# Side-chain swaps in an antibody Fv directed at a Bosea DUF6894 protein

The target was a DUF6894 domain-containing protein from an unclassified Bosea, possibly represented here by a single domain.

Target sequence: MPHYFFMTRAGAAVSDGIDPVELPDDGTALAEAIRSLGEMAKDELPLGVREISVTVRTAQGKTIYDARLAISVTSRSD

Starting Fv: VH: QVQLVQSGPEVKKPGTSMKISCKASGFTSTNILVQWVRQARGQRLEWIGWIDTDDGSTNYAQKFQERVTITRDMSTSTAYMELSSLRSEDTAVYYCAADDLSEDPYDYWGQGTLVTVSS VL: DIQMTQSPSSLSASVGDRVTITCRASQSIGGALNWYQQKPGRAPKLLIYAASILQSGVPSRFSGSGSGTDFTLTISSLQPEDFATYYCQQLYRNTVTFGQGTKLEIK

This is the structural model for those sequences.
Amino acid sequence: MPHYFFMTRAGAAVSDGIDPVELPDDGTALAEAIRSLGEMAKDELPLGVREISVTVRTAQGKTIYDARLAISVTSRSD
Amino acid sequence: QVQLVQSGPEVKKPGTSMKISCKASGFTSTNILVQWVRQARGQRLEWIGWIDTDDGSTNYAQKFQERVTITRDMSTSTAYMELSSLRSEDTAVYYCAADDLSEDPYDYWGQGTLVTVSS
Amino acid sequence: DIQMTQSPSSLSASVGDRVTITCRASQSIGGALNWYQQKPGRAPKLLIYAASILQSGVPSRFSGSGSGTDFTLTISSLQPEDFATYYCQQLYRNTVTFGQGTKLEIK
């Protein structure tokens, strides 16, 4: 069963995905990347982080997905 | 049974180009990563680049970026590596290796192609 | 490019010895590291991928460990067929670099 590396970024914090994850296919890896974005968004965006991302690489070293989520906040005052 | 067969040895003059073929057979998937690696006598392995045969995307080592082109022909299941502006230090055995991206790493290697660059 | 430095460049050992070869990356590569074995006149053979996962059919006396910048290949009990040169290879962020190799000679 294929192995994938997930690298995450939340502001300045980066995780290199030290441990590979065994998943049945690329579609499942994409779903896990999107799930991770959702979990990071809940924890990090309220703390002031405005961009988060997850990169998925195969065990052969190919980047197959680069998933990003960004928000913008505009203050409306004089 | 998976097999990679490379084209035969070449003798080239400096300033010319060479192009090596790597014919793959026995793969059950089309999502194959073909990489090229060279080794001069007594030297380390040196990665040149790869091609994803499914989508045609390539990645080259910075050292070779301006001189290498990796291509594929899906109809013959063959990958090619062309190196231009040859120098004597390009004398090496050139290997292709292939790996099915839908599986865990298990690379298959070609037999190697000796390219000699001399005046 | 990320530089990979192996240590030692060569060593001699006896059958049955425990052998350790190290590889250091010039920057963190997470666990994106392979180990290859190459015998003279032959193409390289993948032993270990993702720093620690044995490739199918590789004997259990081979093991890999490490993450980040420092990695180790260990042969727990050296066999005569393990005479070879060993290479680490990083494959982080679409870059690929081999170490300079470690030649293992059997006494």

The site comprised strand residues F5, M7 and R57, the N-terminus around H3, and loops spanning D16 to E22 and A59 to T63. Binder residues are labelled heavy or light and numbered sequentially along each chain, without an antibody scheme; unlabelled residues are the target's. All structures and binding outcomes were computed, and none came from an assay. Each variant was built on, and compared with, the best design so far, called the working design.

(1) Light A32M/Y92F replaced an alanine that grazed F5 and a tyrosine hydrogen-bonded to D16. Our model suggested that the pair enhanced recognition, and it became the working design. Light M32 lay against F5, M7 and R57, and light F92 against M7 and D16, while light L91 gained a backbone hydrogen bond to R57. Better coverage of the nonpolar strand surface probably outweighed the lost hydroxyl.

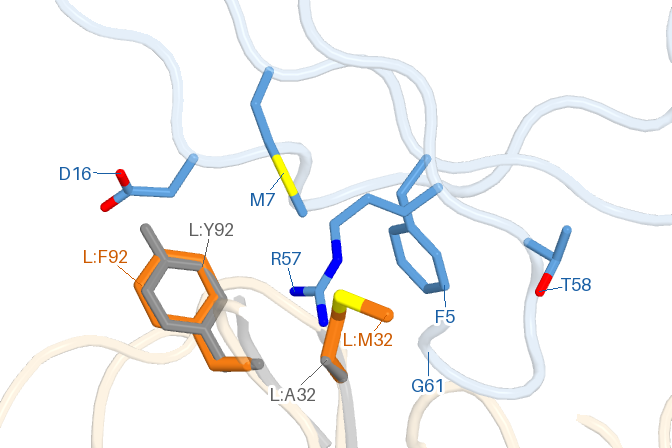
Light A32M/Y92F near F5, M7, D16 and R57, with old side chains gray, new ones orange and target residues blue. Dashes in these pictures mark polar contacts in a single prediction; the discussion ignores those that don't recur across predictions.

(2) Light M32A/F92I changed both residues covering M7. Predicted binding deteriorated sharply, and no reliable complex emerged. Since the starting design had docked with light A32, losing the aromatic ring at light 92 probably contributed.

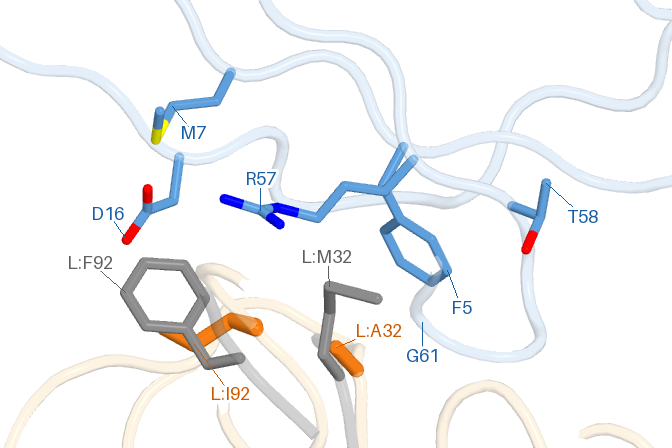
Light M32A/F92I beside F5, M7, D16 and R57.

(3) Heavy D99L/light G30K replaced an aspartate resting on Q60 and a glycine skirting D16 and I18. Next to the working design, the variant was predicted to bind far worse and could not be placed with confidence. Removing a polar neighbour of Q60 or crowding the D16 loop might explain this.

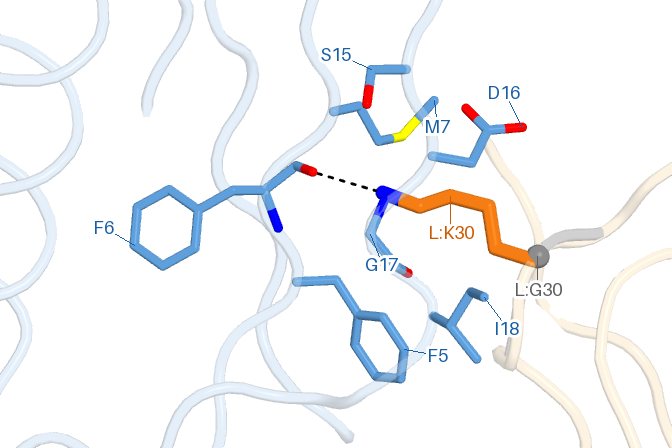
Light G30K with F5, D16, G17 and I18.

(4) Heavy E103H/light G31M altered a glutamate whose backbone bonded to Q60 and a glycine brushing F5, G17 and I18. This binder underperformed the working design in the model. The Q60 bond survived and light M31 reached I18, D19 and P20, but light S28 lost its hydrogen bond to D16, suggesting that added bulk disturbed the loop.

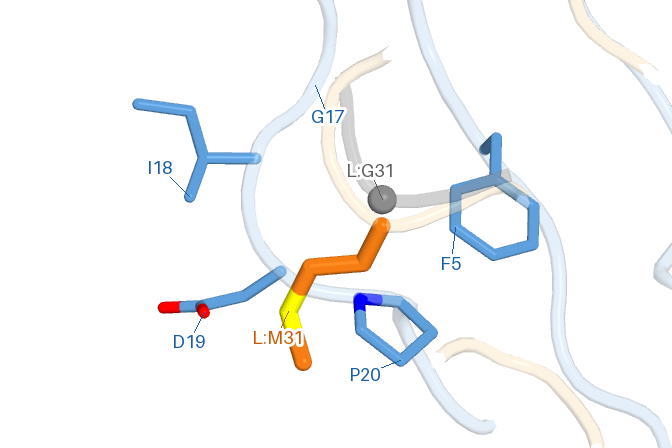
Light G31M alongside I18, D19 and P20.

(5) Heavy P105Y/light A50M enlarged a proline seated on A59 and Q60 and an alanine seated on F5 and P20. With both in place, predicted binding fell steeply, leaving no dependable structure. Either position may have lacked room for a large side chain.

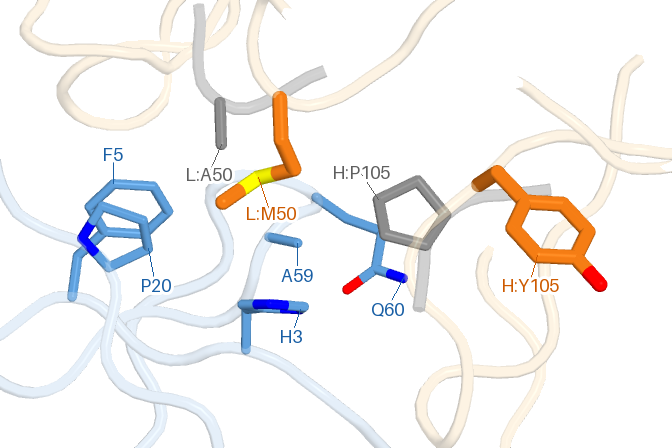
Heavy P105Y/light A50M among F5, P20, A59 and Q60.

(6) Heavy E103L/light G31F revisited the backbone partner of Q60 and the glycine near G17. The model suggested that these swaps hindered recognition. Heavy L103 kept the backbone bond, light F31 covered F5 and I18 to P20, and light R93 formed a salt bridge with D16. Light S28 again released D16, so the extra packing may have cost loop fit, although both variants also lacked heavy E103.

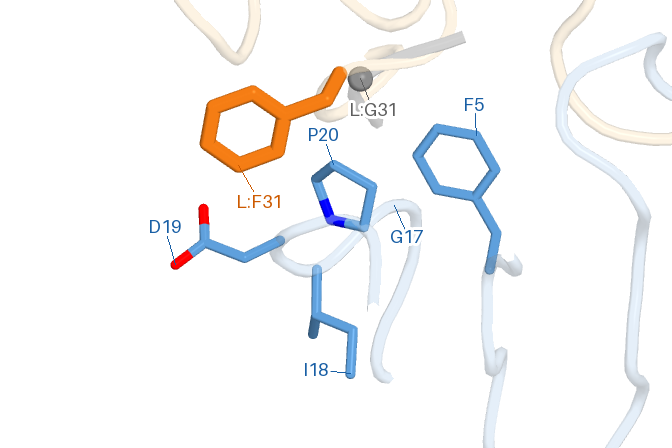
Light G31F near F5, I18, D19 and P20.

(7) Heavy D104M/light N94S replaced an aspartate that touched P2 and hydrogen-bonded to H3, and an asparagine lightly contacting R57, G61 and T63. Binding probably deteriorated, by the calculation. Methionine could not reproduce the H3 bonds, light S94 found no steady partner, and heavy D100 and E103 lost their backbone bonds to Q60. The aspartate may therefore have braced CDR-H3.

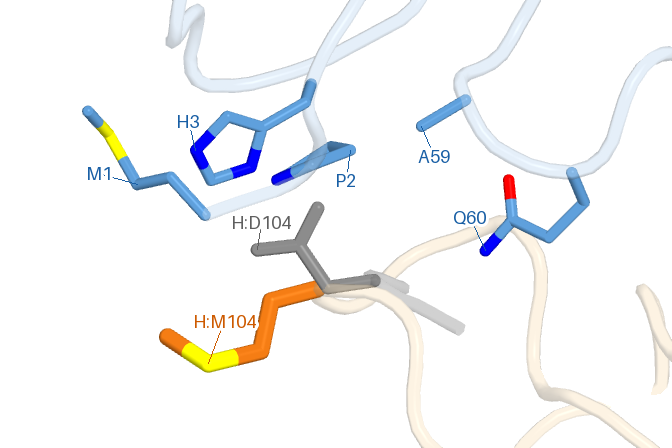
Heavy D104M beside M1, P2, H3 and Q60.

(8) Heavy D52E/light G30S lengthened a salt-bridge partner of K62 and replaced the glycine near D16 and I18. Against the working design, modelled binding was much worse. Heavy E52 kept its bridge and light S30 bonded to the G17 backbone, but heavy D55 lost its K62 bridge, heavy L101 its K62 contact, and light L91 its R57 bond. The longer acid perhaps displaced the lysine from its other partners.

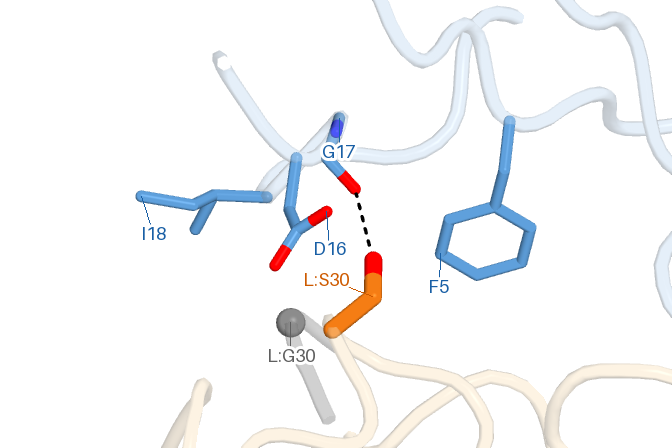
Light G30S with D16, G17 and I18.

(9) Heavy D99S/light M32F exchanged the aspartate on Q60 and the methionine on F5, M7 and R57. The binder was predicted to underperform the working design. Light F32 retained those three contacts, but heavy S99 scarcely reached Q60 and light A50 left P20. The serine may have been too short, or the ring too rigid.

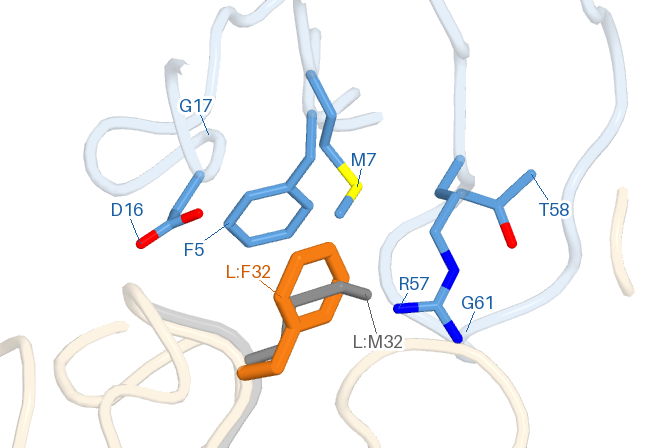
Light M32F against F5, M7 and R57.

(10) Heavy D99K/L101H changed two residues lying against Q60, the leucine also touching K62. With these swaps, computed binding fell markedly. Heavy K99 still met Q60, but heavy H101 only grazed P2, and both CDR-H3 backbone bonds to Q60 disappeared. The loop had apparently lost its hold on the glutamine.

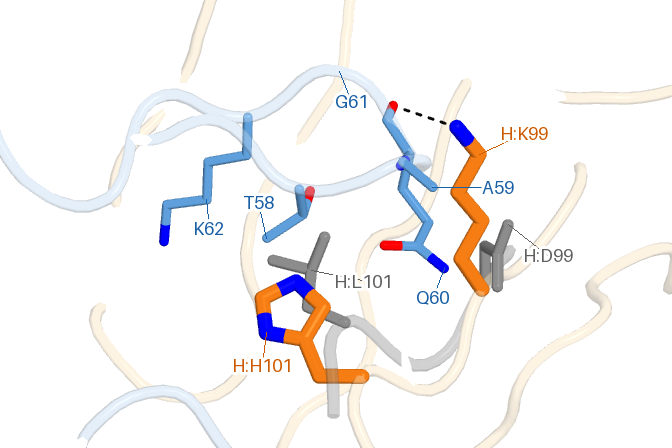
Heavy D99K/L101H around Q60, G61 and K62.

(11) Heavy D52I/light M32F replaced an acid paired with K62 and the methionine covering the strands. Our model indicated poorer recognition. Heavy I52 touched K62 but offered no countercharge, and heavy W50 and D55 lost their interactions with it. Light F32 traded M7 for G61. Dismantling the lysine's acidic surroundings was a plausible cost.

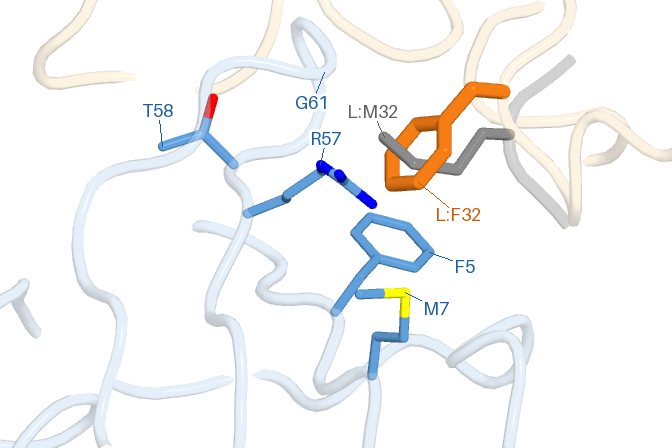
Light M32F near F5, M7, R57 and G61.

(12) Heavy D100S/S102N altered a backbone partner of Q60 and a serine at the edge of P2. Binding was expected to deteriorate. Both positions kept their contacts, yet heavy L101 left Q60, and heavy D104 shifted from P2 and the H3 backbone towards M1. The effect seemed indirect, perhaps acting through loop shape.

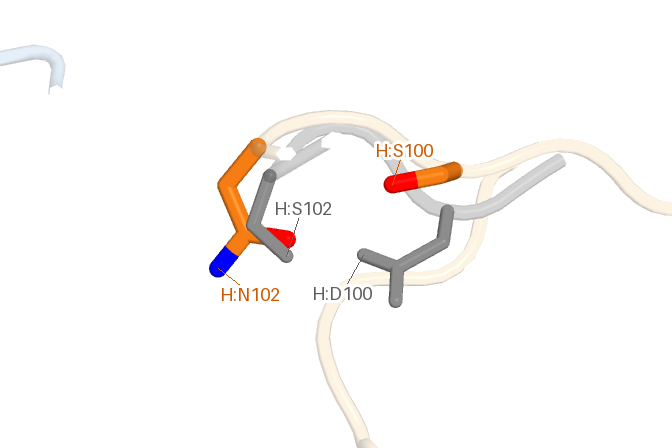
Heavy D100S/S102N, with no target residue near enough to draw.

(13) Heavy S102V/D104W replaced that same serine and the aspartate bonded to H3. Compared with the working design, the variant bound far worse in the model, with no credible docking. Tryptophan probably could not substitute for a compact hydrogen-bond acceptor, although the valine may also have contributed.

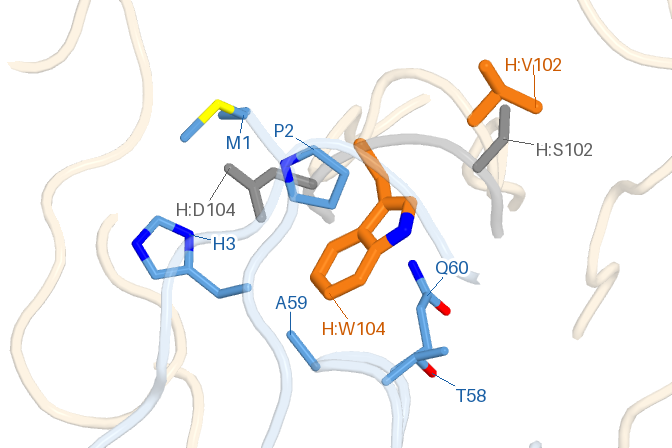
Heavy S102V/D104W beside P2, H3 and Q60.

(14) Light I53L/L91N changed an isoleucine resting on H3 and a leucine that touched Q60 and bonded through its backbone to R57. The binder was predicted to outbind the working design and replaced it. Light L53 stayed on H3, while light N91 hydrogen-bonded to the A59 and Q60 backbone and lay against G61. Light G31 gained a main-chain bond with G17. The amide probably satisfied backbone groups that a leucine side chain could not.

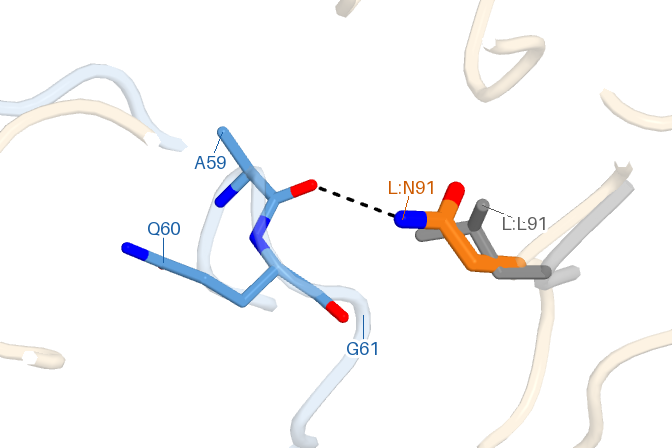
Light L91N with A59, Q60 and G61.

(15) Heavy N31K/light N94D replaced two asparagines, the first barely reaching D26 and the second hydrogen-bonded to T63. With the pair in place, predicted binding rose, and both swaps were carried forward. Light D94 kept the T63 bonds, settled against that residue and added a main-chain bond with G61. This closer fit seemed the likelier cause, since heavy K31 showed only a potentially repulsive approach to K62.

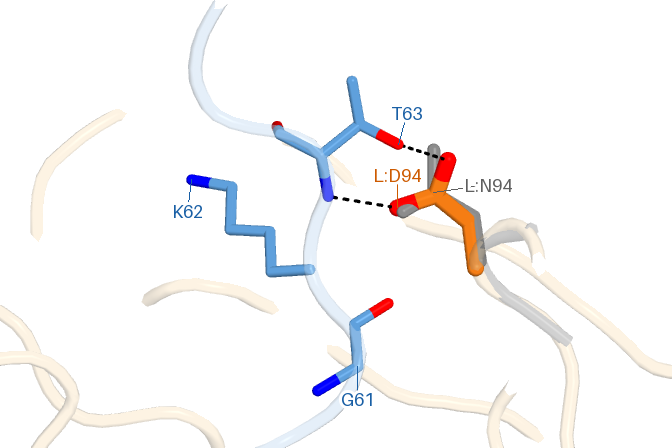
Light N94D alongside G61, K62 and T63.

(16) Heavy D55E/light Y49Q altered the other acid bridging K62 and a framework tyrosine skimming H3 and A59. The model suggested greatly hindered recognition. Both positions kept their contacts, but the pose shifted, light M32 left M7 and R57, and heavy D99 lost a hydrogen bond to Q60. The local contacts did not reveal which swap caused the movement.

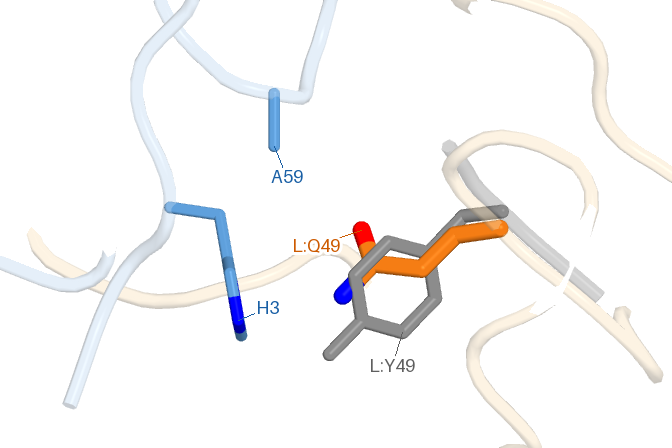
Light Y49Q near H3 and A59.

(17) Heavy L101P/P105E replaced the leucine on Q60 and K62 and the proline on A59 and Q60. Predicted binding deteriorated severely. Heavy P101 made only glancing contact and heavy E105 none that lasted, while heavy D99, D100 and E103 all lost hydrogen bonds to Q60. Relocating a proline probably reshaped CDR-H3, and new K62 contacts elsewhere did not compensate.

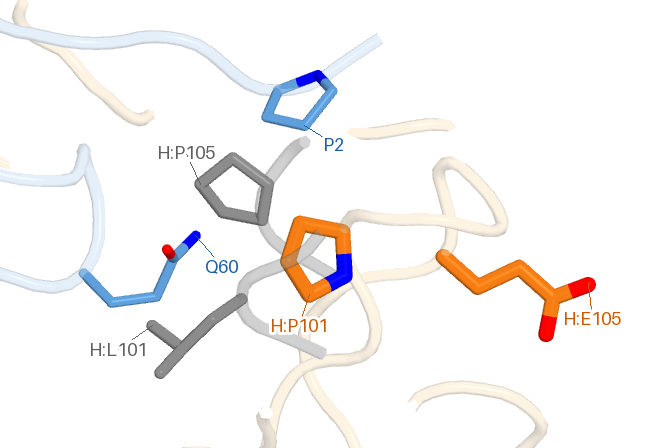
Heavy L101P/P105E with P2 and Q60, the old binder superimposed on the new pose.

The best design was variant 15, which combined heavy N31K with light A32M/I53L/L91N/Y92F/N94D. It was predicted to bind far better than the start, with a confidently modelled interface.

Final Fv: VH: QVQLVQSGPEVKKPGTSMKISCKASGFTSTKILVQWVRQARGQRLEWIGWIDTDDGSTNYAQKFQERVTITRDMSTSTAYMELSSLRSEDTAVYYCAADDLSEDPYDYWGQGTLVTVSS VL: DIQMTQSPSSLSASVGDRVTITCRASQSIGGMLNWYQQKPGRAPKLLIYAASLLQSGVPSRFSGSGSGTDFTLTISSLQPEDFATYYCQQNFRDTVTFGQGTKLEIK

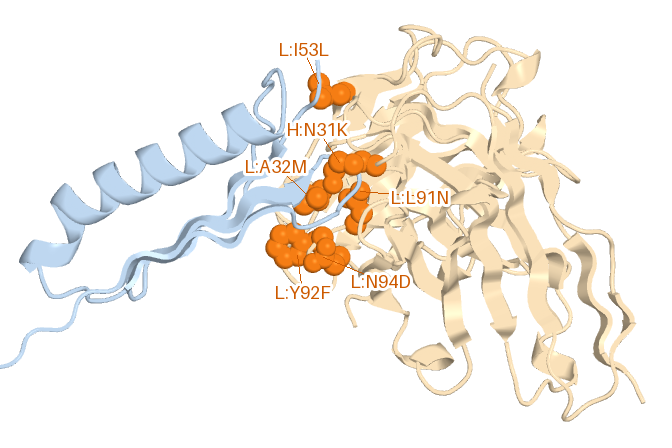
The final complex, with the target pale blue, the binder pale orange and side chains differing from the start as orange spheres.

The predictions favoured preserving the heavy chain's hold on three target residues. Q60 was enclosed by heavy D99, L101 and P105 and the CDR-H3 backbone, K62 by heavy W50 and the short acids heavy D52 and D55, and H3 was bonded by heavy D104. In the light chain they favoured a flexible nonpolar residue at 32 and an aromatic at 92 over the target's F5 and M7 patch, with compact polar residues at 91 and 94 to bond to its A59 to T63 loop.

The predictions disfavoured variants that enlarged light G30, G31 or A50, put phenylalanine at light 32, lengthened or removed the acids around K62, or altered CDR-H3. Because swaps came in pairs, these individual preferences remain inferences. Overall, added contacts accompanied better predicted binding only where the polar network around Q60 and K62 survived.